The surface this antibody Fv covered on the phage head-tail adapter protein ran across several strands, a short helical stretch and neighbouring loops, mixing exposed tyrosines with charged side chains. All structures here were computed, and every effect on binding was inferred from those models rather than measured.

Target sequence: MINAGDYNKKISIYQIEEKEDNDGFIAKKKVIVLEAFSKIKTTKGYTLIANGSDFEKAYTNFTIRYSKKVEEAYYNSDRNVYVEYKDKIYTIEYLNNIDEANIELEMQCKRVTK

Starting antibody: VH: QVQLQESGPGLVKPSETLSLTCTVSGFSIDLDSSHWVRQAPGKGLEWLGVIDGSGGTNYNTPFTSRLTISVDTSKNQFSLKLSSVTAADTAVYYCARGNNRKLSHWGQGTLVTVSS VL: EIVLTQSPDFQSVTPKEKVTITCRASQSVGRMFHWYQQKPDQSPKLLIKHISPLISGIPSRFSGSGSGTDFTLTINSLEAEDAATYYCQQGLGLLLTFGQGTKLEIK

Structure prediction before any mutation:
């Protein structure tokens, strides 16, 4: 059972399309997949020194009510799917249909710093 | 239509740094994740690492001390540097892009030979 | 690290026969599982994403199936142009991995 009071953070889930403009230049267009209210849980950051990579960025989990649109956008896309929350932009790394129950989607997201 | 093209020296001396650049056309690399994969002669595919448009990287474990992947979004290019090379690093190097988890578009590959 | 083990490593096949290639993951990878085709002297190309959907332009004689740790690529009625090495790939872990490859040759 979903507790509606826990879903109080507004997010936008979107993709970017690129199209050639009238002058032959590539233009970017933001295409909204869903605007939704979410739960947010931030995973503690860590450093992965043994791999030579710096993984100080935390993962942020956005949990929404199940959306077929979001599921299809994620699995059908060859490119990144984005989440925006308060001017912060993330990419969806994993999508989890919790218990395959079609009740909640959990999106494990990585912060895009620019 | 998306095209990726690897460029760089085809011959590198042992102990030196292998350096390659991938030039991408048709898409902005800041919207995708950029990967490097290599294939030693007669061998399988070996994923080296990935960089996103913001500069976040993941490197395969054997390469963490020697590998640097970087991005130049203004030139729509991303690059590979592999230091302290040996003959074992002789391979065809592919650049590829997609999301962080699958590689939808690949370059044609460039052979890099490590030899005295 | 998630290890992918393909079977067989090599297969010599008569045209129009059915070919089955398997890939086993060392742990469940969910739907983060993909197949690539590499024809001789060519770059790999993405063939099947997320277990079963075909990439645009891939002939319908290719199909993918499986779940959890066990996955299968099937070619129904092999064509000469399908002579290639096939790789599975998992995208669940932070470090992507490929199977060792399965080389198909035409008799």

Residues were numbered sequentially along each chain. At the outset, heavy-chain Asp30, Asp52 and Arg101 formed salt bridges with target Lys28, Lys110 and Glu93, respectively. The light chain lay against target Tyr75 and Tyr94, and its Lys49 paired with target Asp78. Each mutant was compared with the parent sequence, meaning the best design up to that point.

## Heavy-chain G26Y, light-chain G91N

This pair of swaps was predicted to leave binding about the same. In CDR-H1, Tyr26 only grazed the target, as glycine had, while Asn91 in CDR-L3 lost a faint contact with target Tyr94. The pose shifted and traded some hydrogen bonds for others, and the parent sequence stayed.

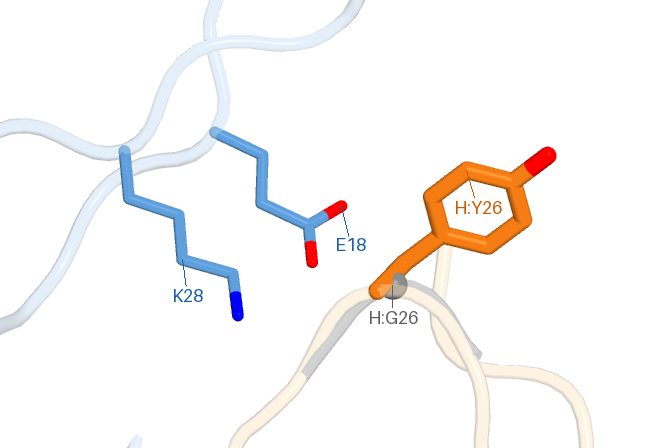
Heavy-chain G26Y near target Glu18 and Lys28, with the old binder laid onto the new pose, the old side chain gray, the new one orange and target residues blue. Here and below, any dashes link polar atoms that lie close in one sampled model; the discussion ignores those that don't recur across predictions.

## Heavy-chain D32Q, light-chain L92F

Together, these swaps were predicted to diminish binding. Heavy-chain Gln32 reached the backbone of target Asp78, but neighbouring Leu31 lost its backbone hydrogen bonds to target Asn80 and Tyr82. Light-chain Phe92 still rested on target Tyr94, without leucine's backbone hydrogen bond. New polar contacts elsewhere apparently did not compensate.

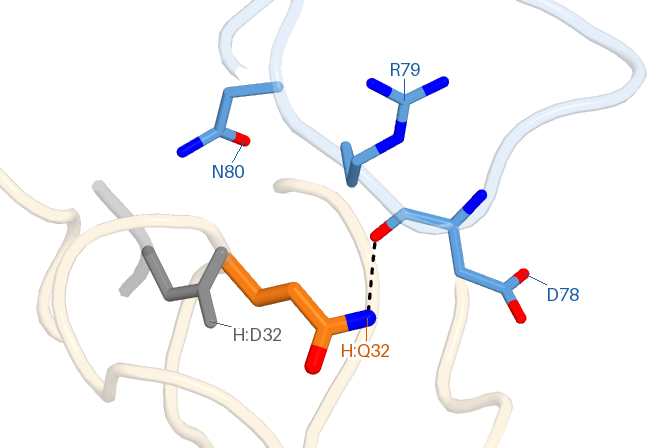
Heavy-chain D32Q beside target Asp78, Arg79 and Asn80.

## Heavy-chain S104K, light-chain L94F

Predicted binding hardly moved with this mutant, which was set aside. Both positions had been largely idle; now heavy-chain Lys104 formed a salt bridge with target Asp78, and light-chain Phe94 leaned on target Lys57 and Tyr59. The pose shifted too, and the contacts did not explain why these additions brought no benefit.

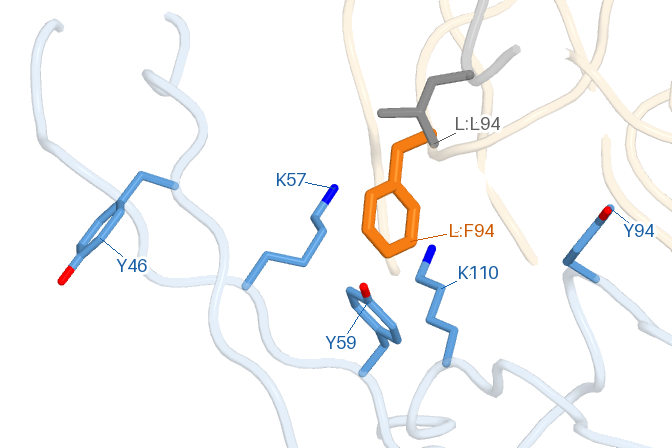
Light-chain L94F among target Tyr46, Lys57, Tyr59, Tyr94 and Lys110.

## Heavy-chain G56D, light-chain P53I

This mutant was predicted to boost binding and became the parent sequence. In CDR-L2, proline had made no lasting contact, whereas Ile53 set its hydrophobic side chain against target Tyr75. Heavy-chain Asp56 only brushed target Lys57, though nearby Asn58 gained a hydrogen bond to that lysine. Covering the tyrosine was a plausible cause, but neither swap was tested alone.

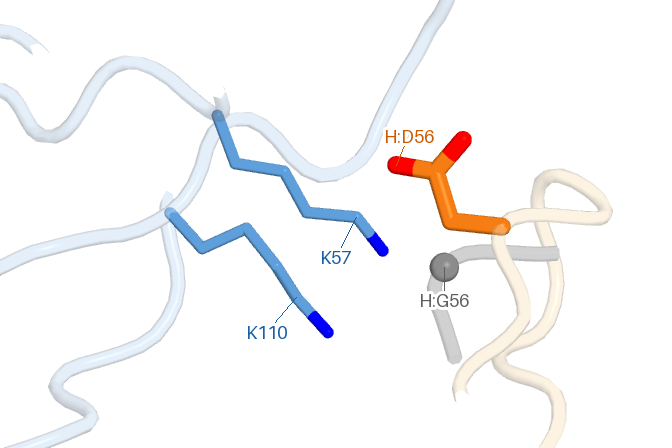
Heavy-chain G56D near target Lys57 and Lys110.

## Heavy-chain D30A and Y59F

The models indicated diminished binding for this pair. Alanine removed the salt bridge from heavy-chain Asp30 to target Lys28, and heavy-chain Ser28 lost its hydrogen bond to target Glu18. Heavy-chain position 59 made no steady contact either way, so the missing carboxylate was the likelier cause.

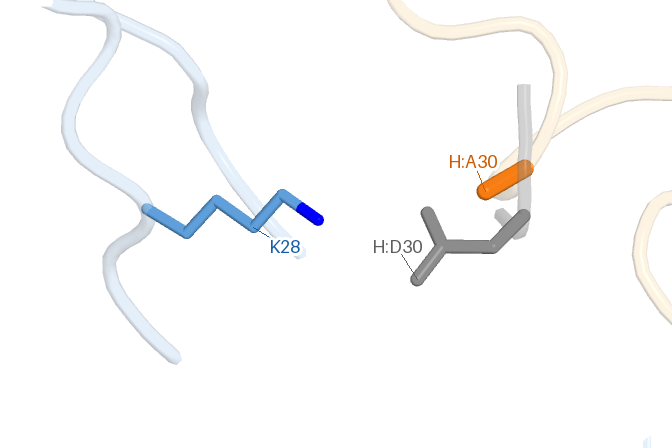
Heavy-chain D30A opposite target Lys28.

## Light-chain R31F and G93L

These swaps were predicted to diminish binding sharply. Arg31 in CDR-L1 had lain against target Tyr75, and Gly93 in CDR-L3 had just reached target Ala50. The mutant could not be placed reliably on the target, so its contacts were unknown and neither swap could be singled out.

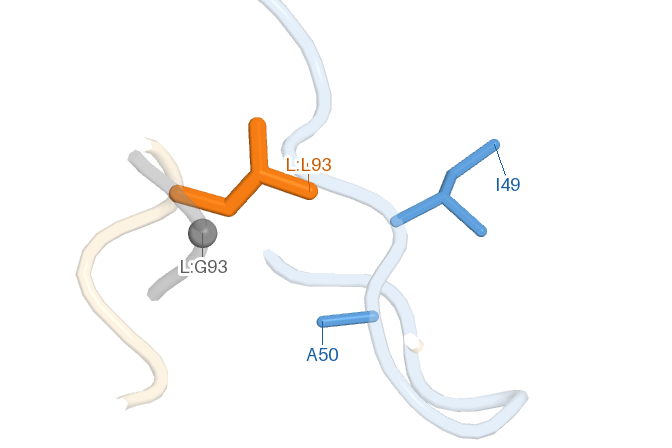
Light-chain G93L with target Ile49 and Ala50.

## Heavy-chain N58R

This single swap left predicted binding essentially unchanged and was not kept. Asn58 in CDR-H2 had hydrogen-bonded to target Lys57; arginine gave that up and placed a positive charge near target Lys110. That both changes were tolerated suggested the position contributed little.

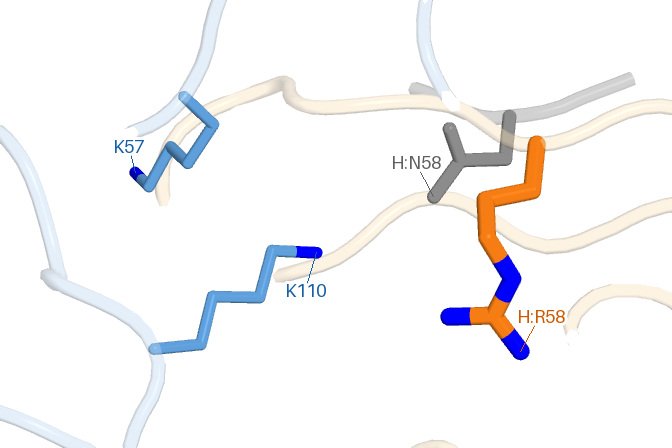
Heavy-chain N58R near target Lys57 and Lys110.

## Heavy-chain D32R, light-chain L95D

Binding was predicted to diminish here. Heavy-chain Asp32 had only skimmed the target. Arginine bonded to the backbone of target Asp78 but pressed against target Arg79, where like charges probably repelled, and hydrogen bonds to target Glu18, Tyr82 and Lys57 disappeared elsewhere. Light-chain Asp95 gained only a glancing contact with target Asn51.

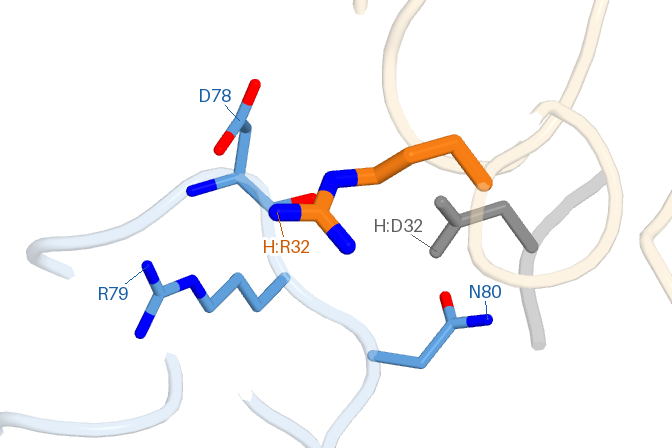
Heavy-chain D32R beside target Asp78, Arg79 and Asn80.

## Light-chain I53F

On its own, this swap was predicted to diminish binding. Isoleucine had sat against target Tyr75, while phenylalanine settled on target Asn76 instead. Hydrophobicity alone seemed insufficient: the branched aliphatic side chain probably fitted this helical patch better than a larger, rigid ring.

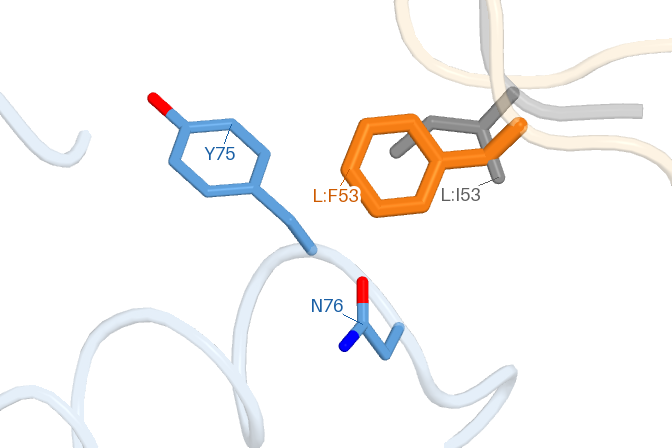
Light-chain I53F beside target Tyr75 and Asn76.

## Heavy-chain D30Y and S104I

Diminished binding was the prediction for this mutant. Heavy-chain Tyr30 could not replace the salt bridge to target Lys28, and the bond from heavy-chain Ser28 to target Glu18 vanished again. Heavy-chain Ile104, like serine, scarcely met target Asp78. Small and large neutral replacements for Asp30 had now fared alike, suggesting that its charge mattered.

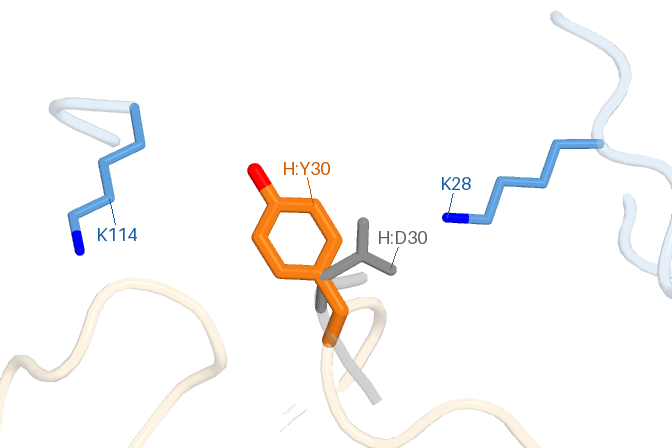
Heavy-chain D30Y near target Lys28 and Lys114.

## Heavy-chain D32R and N100E

This combination was predicted to diminish binding greatly. Asn100 in CDR-H3 had made hydrogen bonds with target Tyr74, Arg79 and Asn80; glutamate, whose charged side chain cannot donate such bonds, kept only the packing against Tyr74. Heavy-chain Arg32 found a salt bridge with target Glu18 but again approached Arg79. Lost bonds and repulsion may both have contributed.

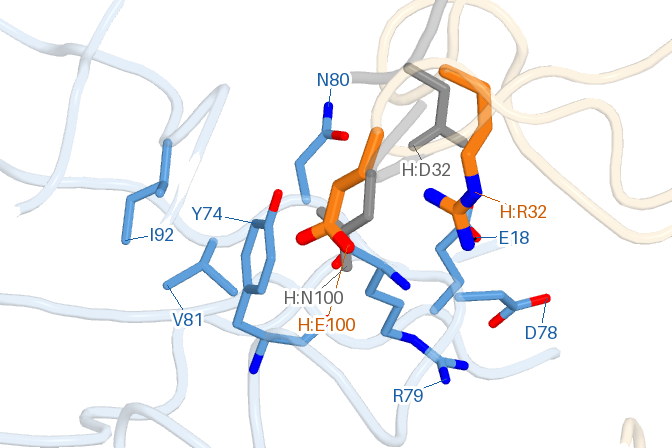
Heavy-chain N100E and D32R among target residues including Glu18, Tyr74, Arg79 and Asn80.

## Light-chain I55V and L92Q

The pair was predicted to boost binding, and both swaps entered the parent sequence. Light-chain Gln92 stayed against target Tyr94 and restored a backbone hydrogen bond that leucine had by then lost. Light-chain Val55 gave up a marginal contact with target Asp78. Meanwhile, heavy-chain Phe27 met target Arg79, and heavy-chain Asn58 released target Lys57. The gain could not be assigned to either swap.

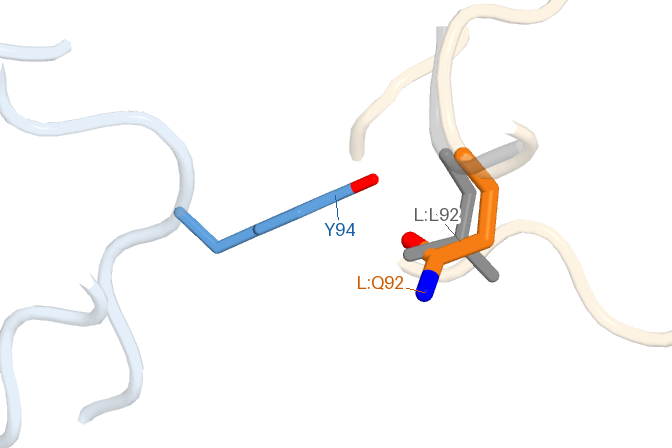
Light-chain L92Q beside target Tyr94.

## Heavy-chain G53I

A boost in binding was predicted for this lone swap, which was carried forward. Glycine in CDR-H2 had made no stable contact. Isoleucine nestled against target Val112, and its backbone hydrogen-bonded to target Lys114. The benefit probably came from pairing two aliphatic side chains and engaging the target's terminal loop.

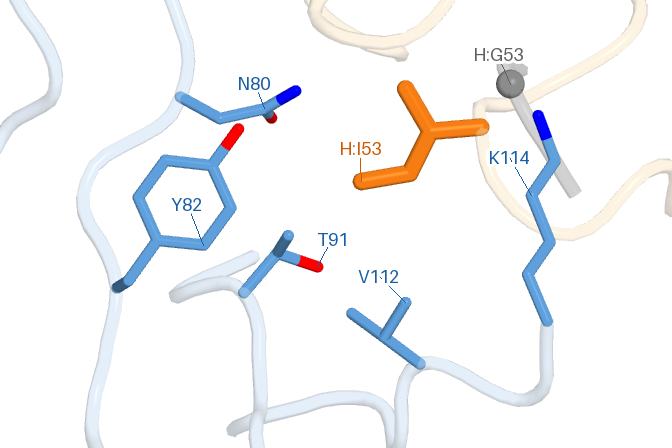
Heavy-chain G53I with target Asn80, Tyr82, Thr91, Val112 and Lys114.

## Heavy-chain S54Y and R101L

Predicted binding diminished steeply with these swaps. Heavy-chain Arg101 had formed a salt bridge with target Glu93, hydrogen-bonded to target Tyr59 and Tyr94, and lain against the latter; leucine did none of this. Heavy-chain Tyr54 spread over target Lys110, Arg111 and Val112, but heavy-chain Ile53 lost its hold on that valine. Removing the arginine was a likely cause, though not an isolated one.

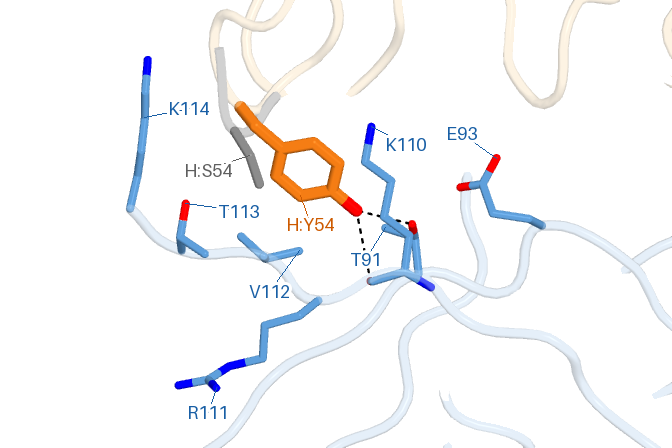
Heavy-chain S54Y beside the target stretch from Lys110 to Lys114.

## Light-chain L95F

No appreciable change in binding was predicted, and the parent sequence stood. Leu95 in CDR-L3 had lightly touched target Ser53 and Asp54, while phenylalanine found no steady partner. Heavy-chain Asp56 gained a salt bridge to target Lys57 as heavy-chain Arg101 lost its packing against target Tyr94, changes that may have cancelled.

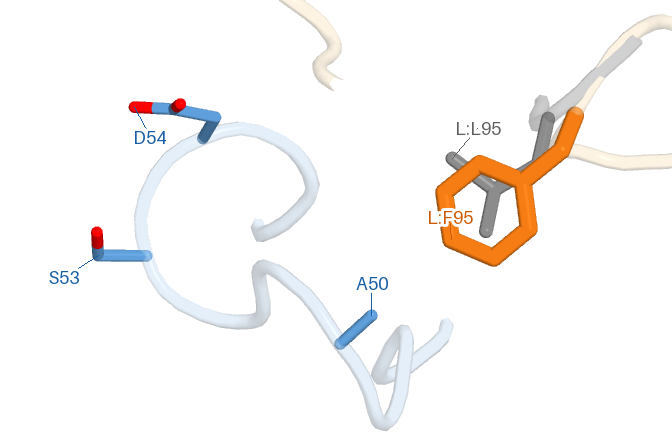
Light-chain L95F near target Ala50, Ser53 and Asp54.

## What the predictions favored

The best design carried heavy-chain G53I and G56D with light-chain P53I, I55V and L92Q. Its interface was modelled with confidence, and it was predicted to bind far better than the starting antibody.

Final sequence: VH: QVQLQESGPGLVKPSETLSLTCTVSGFSIDLDSSHWVRQAPGKGLEWLGVIDISGDTNYNTPFTSRLTISVDTSKNQFSLKLSSVTAADTAVYYCARGNNRKLSHWGQGTLVTVSS VL: EIVLTQSPDFQSVTPKEKVTITCRASQSVGRMFHWYQQKPDQSPKLLIKHISILVSGIPSRFSGSGSGTDFTLTINSLEAEDAATYYCQQGQGLLLTFGQGTKLEIK

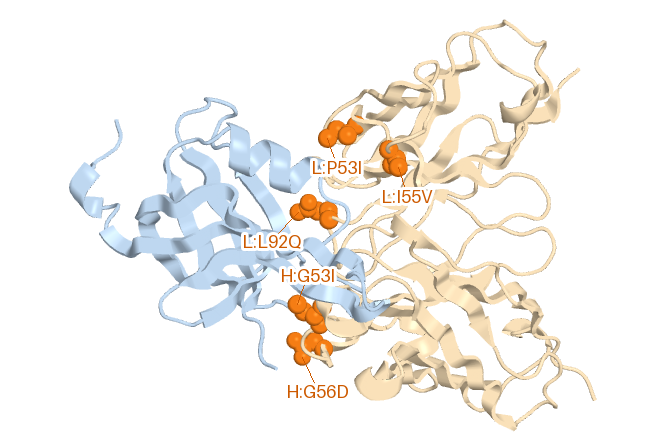
The whole final complex, with the target pale blue, the binder pale orange and side chains that differ from the start as orange spheres.

The predictions favored matched charges across this surface: acidic side chains at heavy-chain 30 and 32 for target Lys28 and Arg79, and at heavy-chain 52 and 56 for target Lys110. In the other direction, heavy-chain Arg101 answered target Glu93 and nearby tyrosines, and light-chain Lys49 answered target Asp78.

They also favored isoleucine at position 53 of both chains, the heavy-chain one on target Val112 and the light-chain one on target Tyr75, alongside light-chain Arg31 and His50. Polar amides suited heavy-chain 100 and light-chain 92, the latter lying against target Tyr94.

The clearest thing to avoid was phenylalanine at light-chain 53. Paired swaps also argued against neutralizing heavy-chain Asp30, putting positive charge beside target Arg79, removing heavy-chain Asn100 or Arg101, and placing bulky hydrophobic residues at light-chain 31 and 93 together. Extra contacts alone did not guarantee better predicted binding, especially when established ones were lost.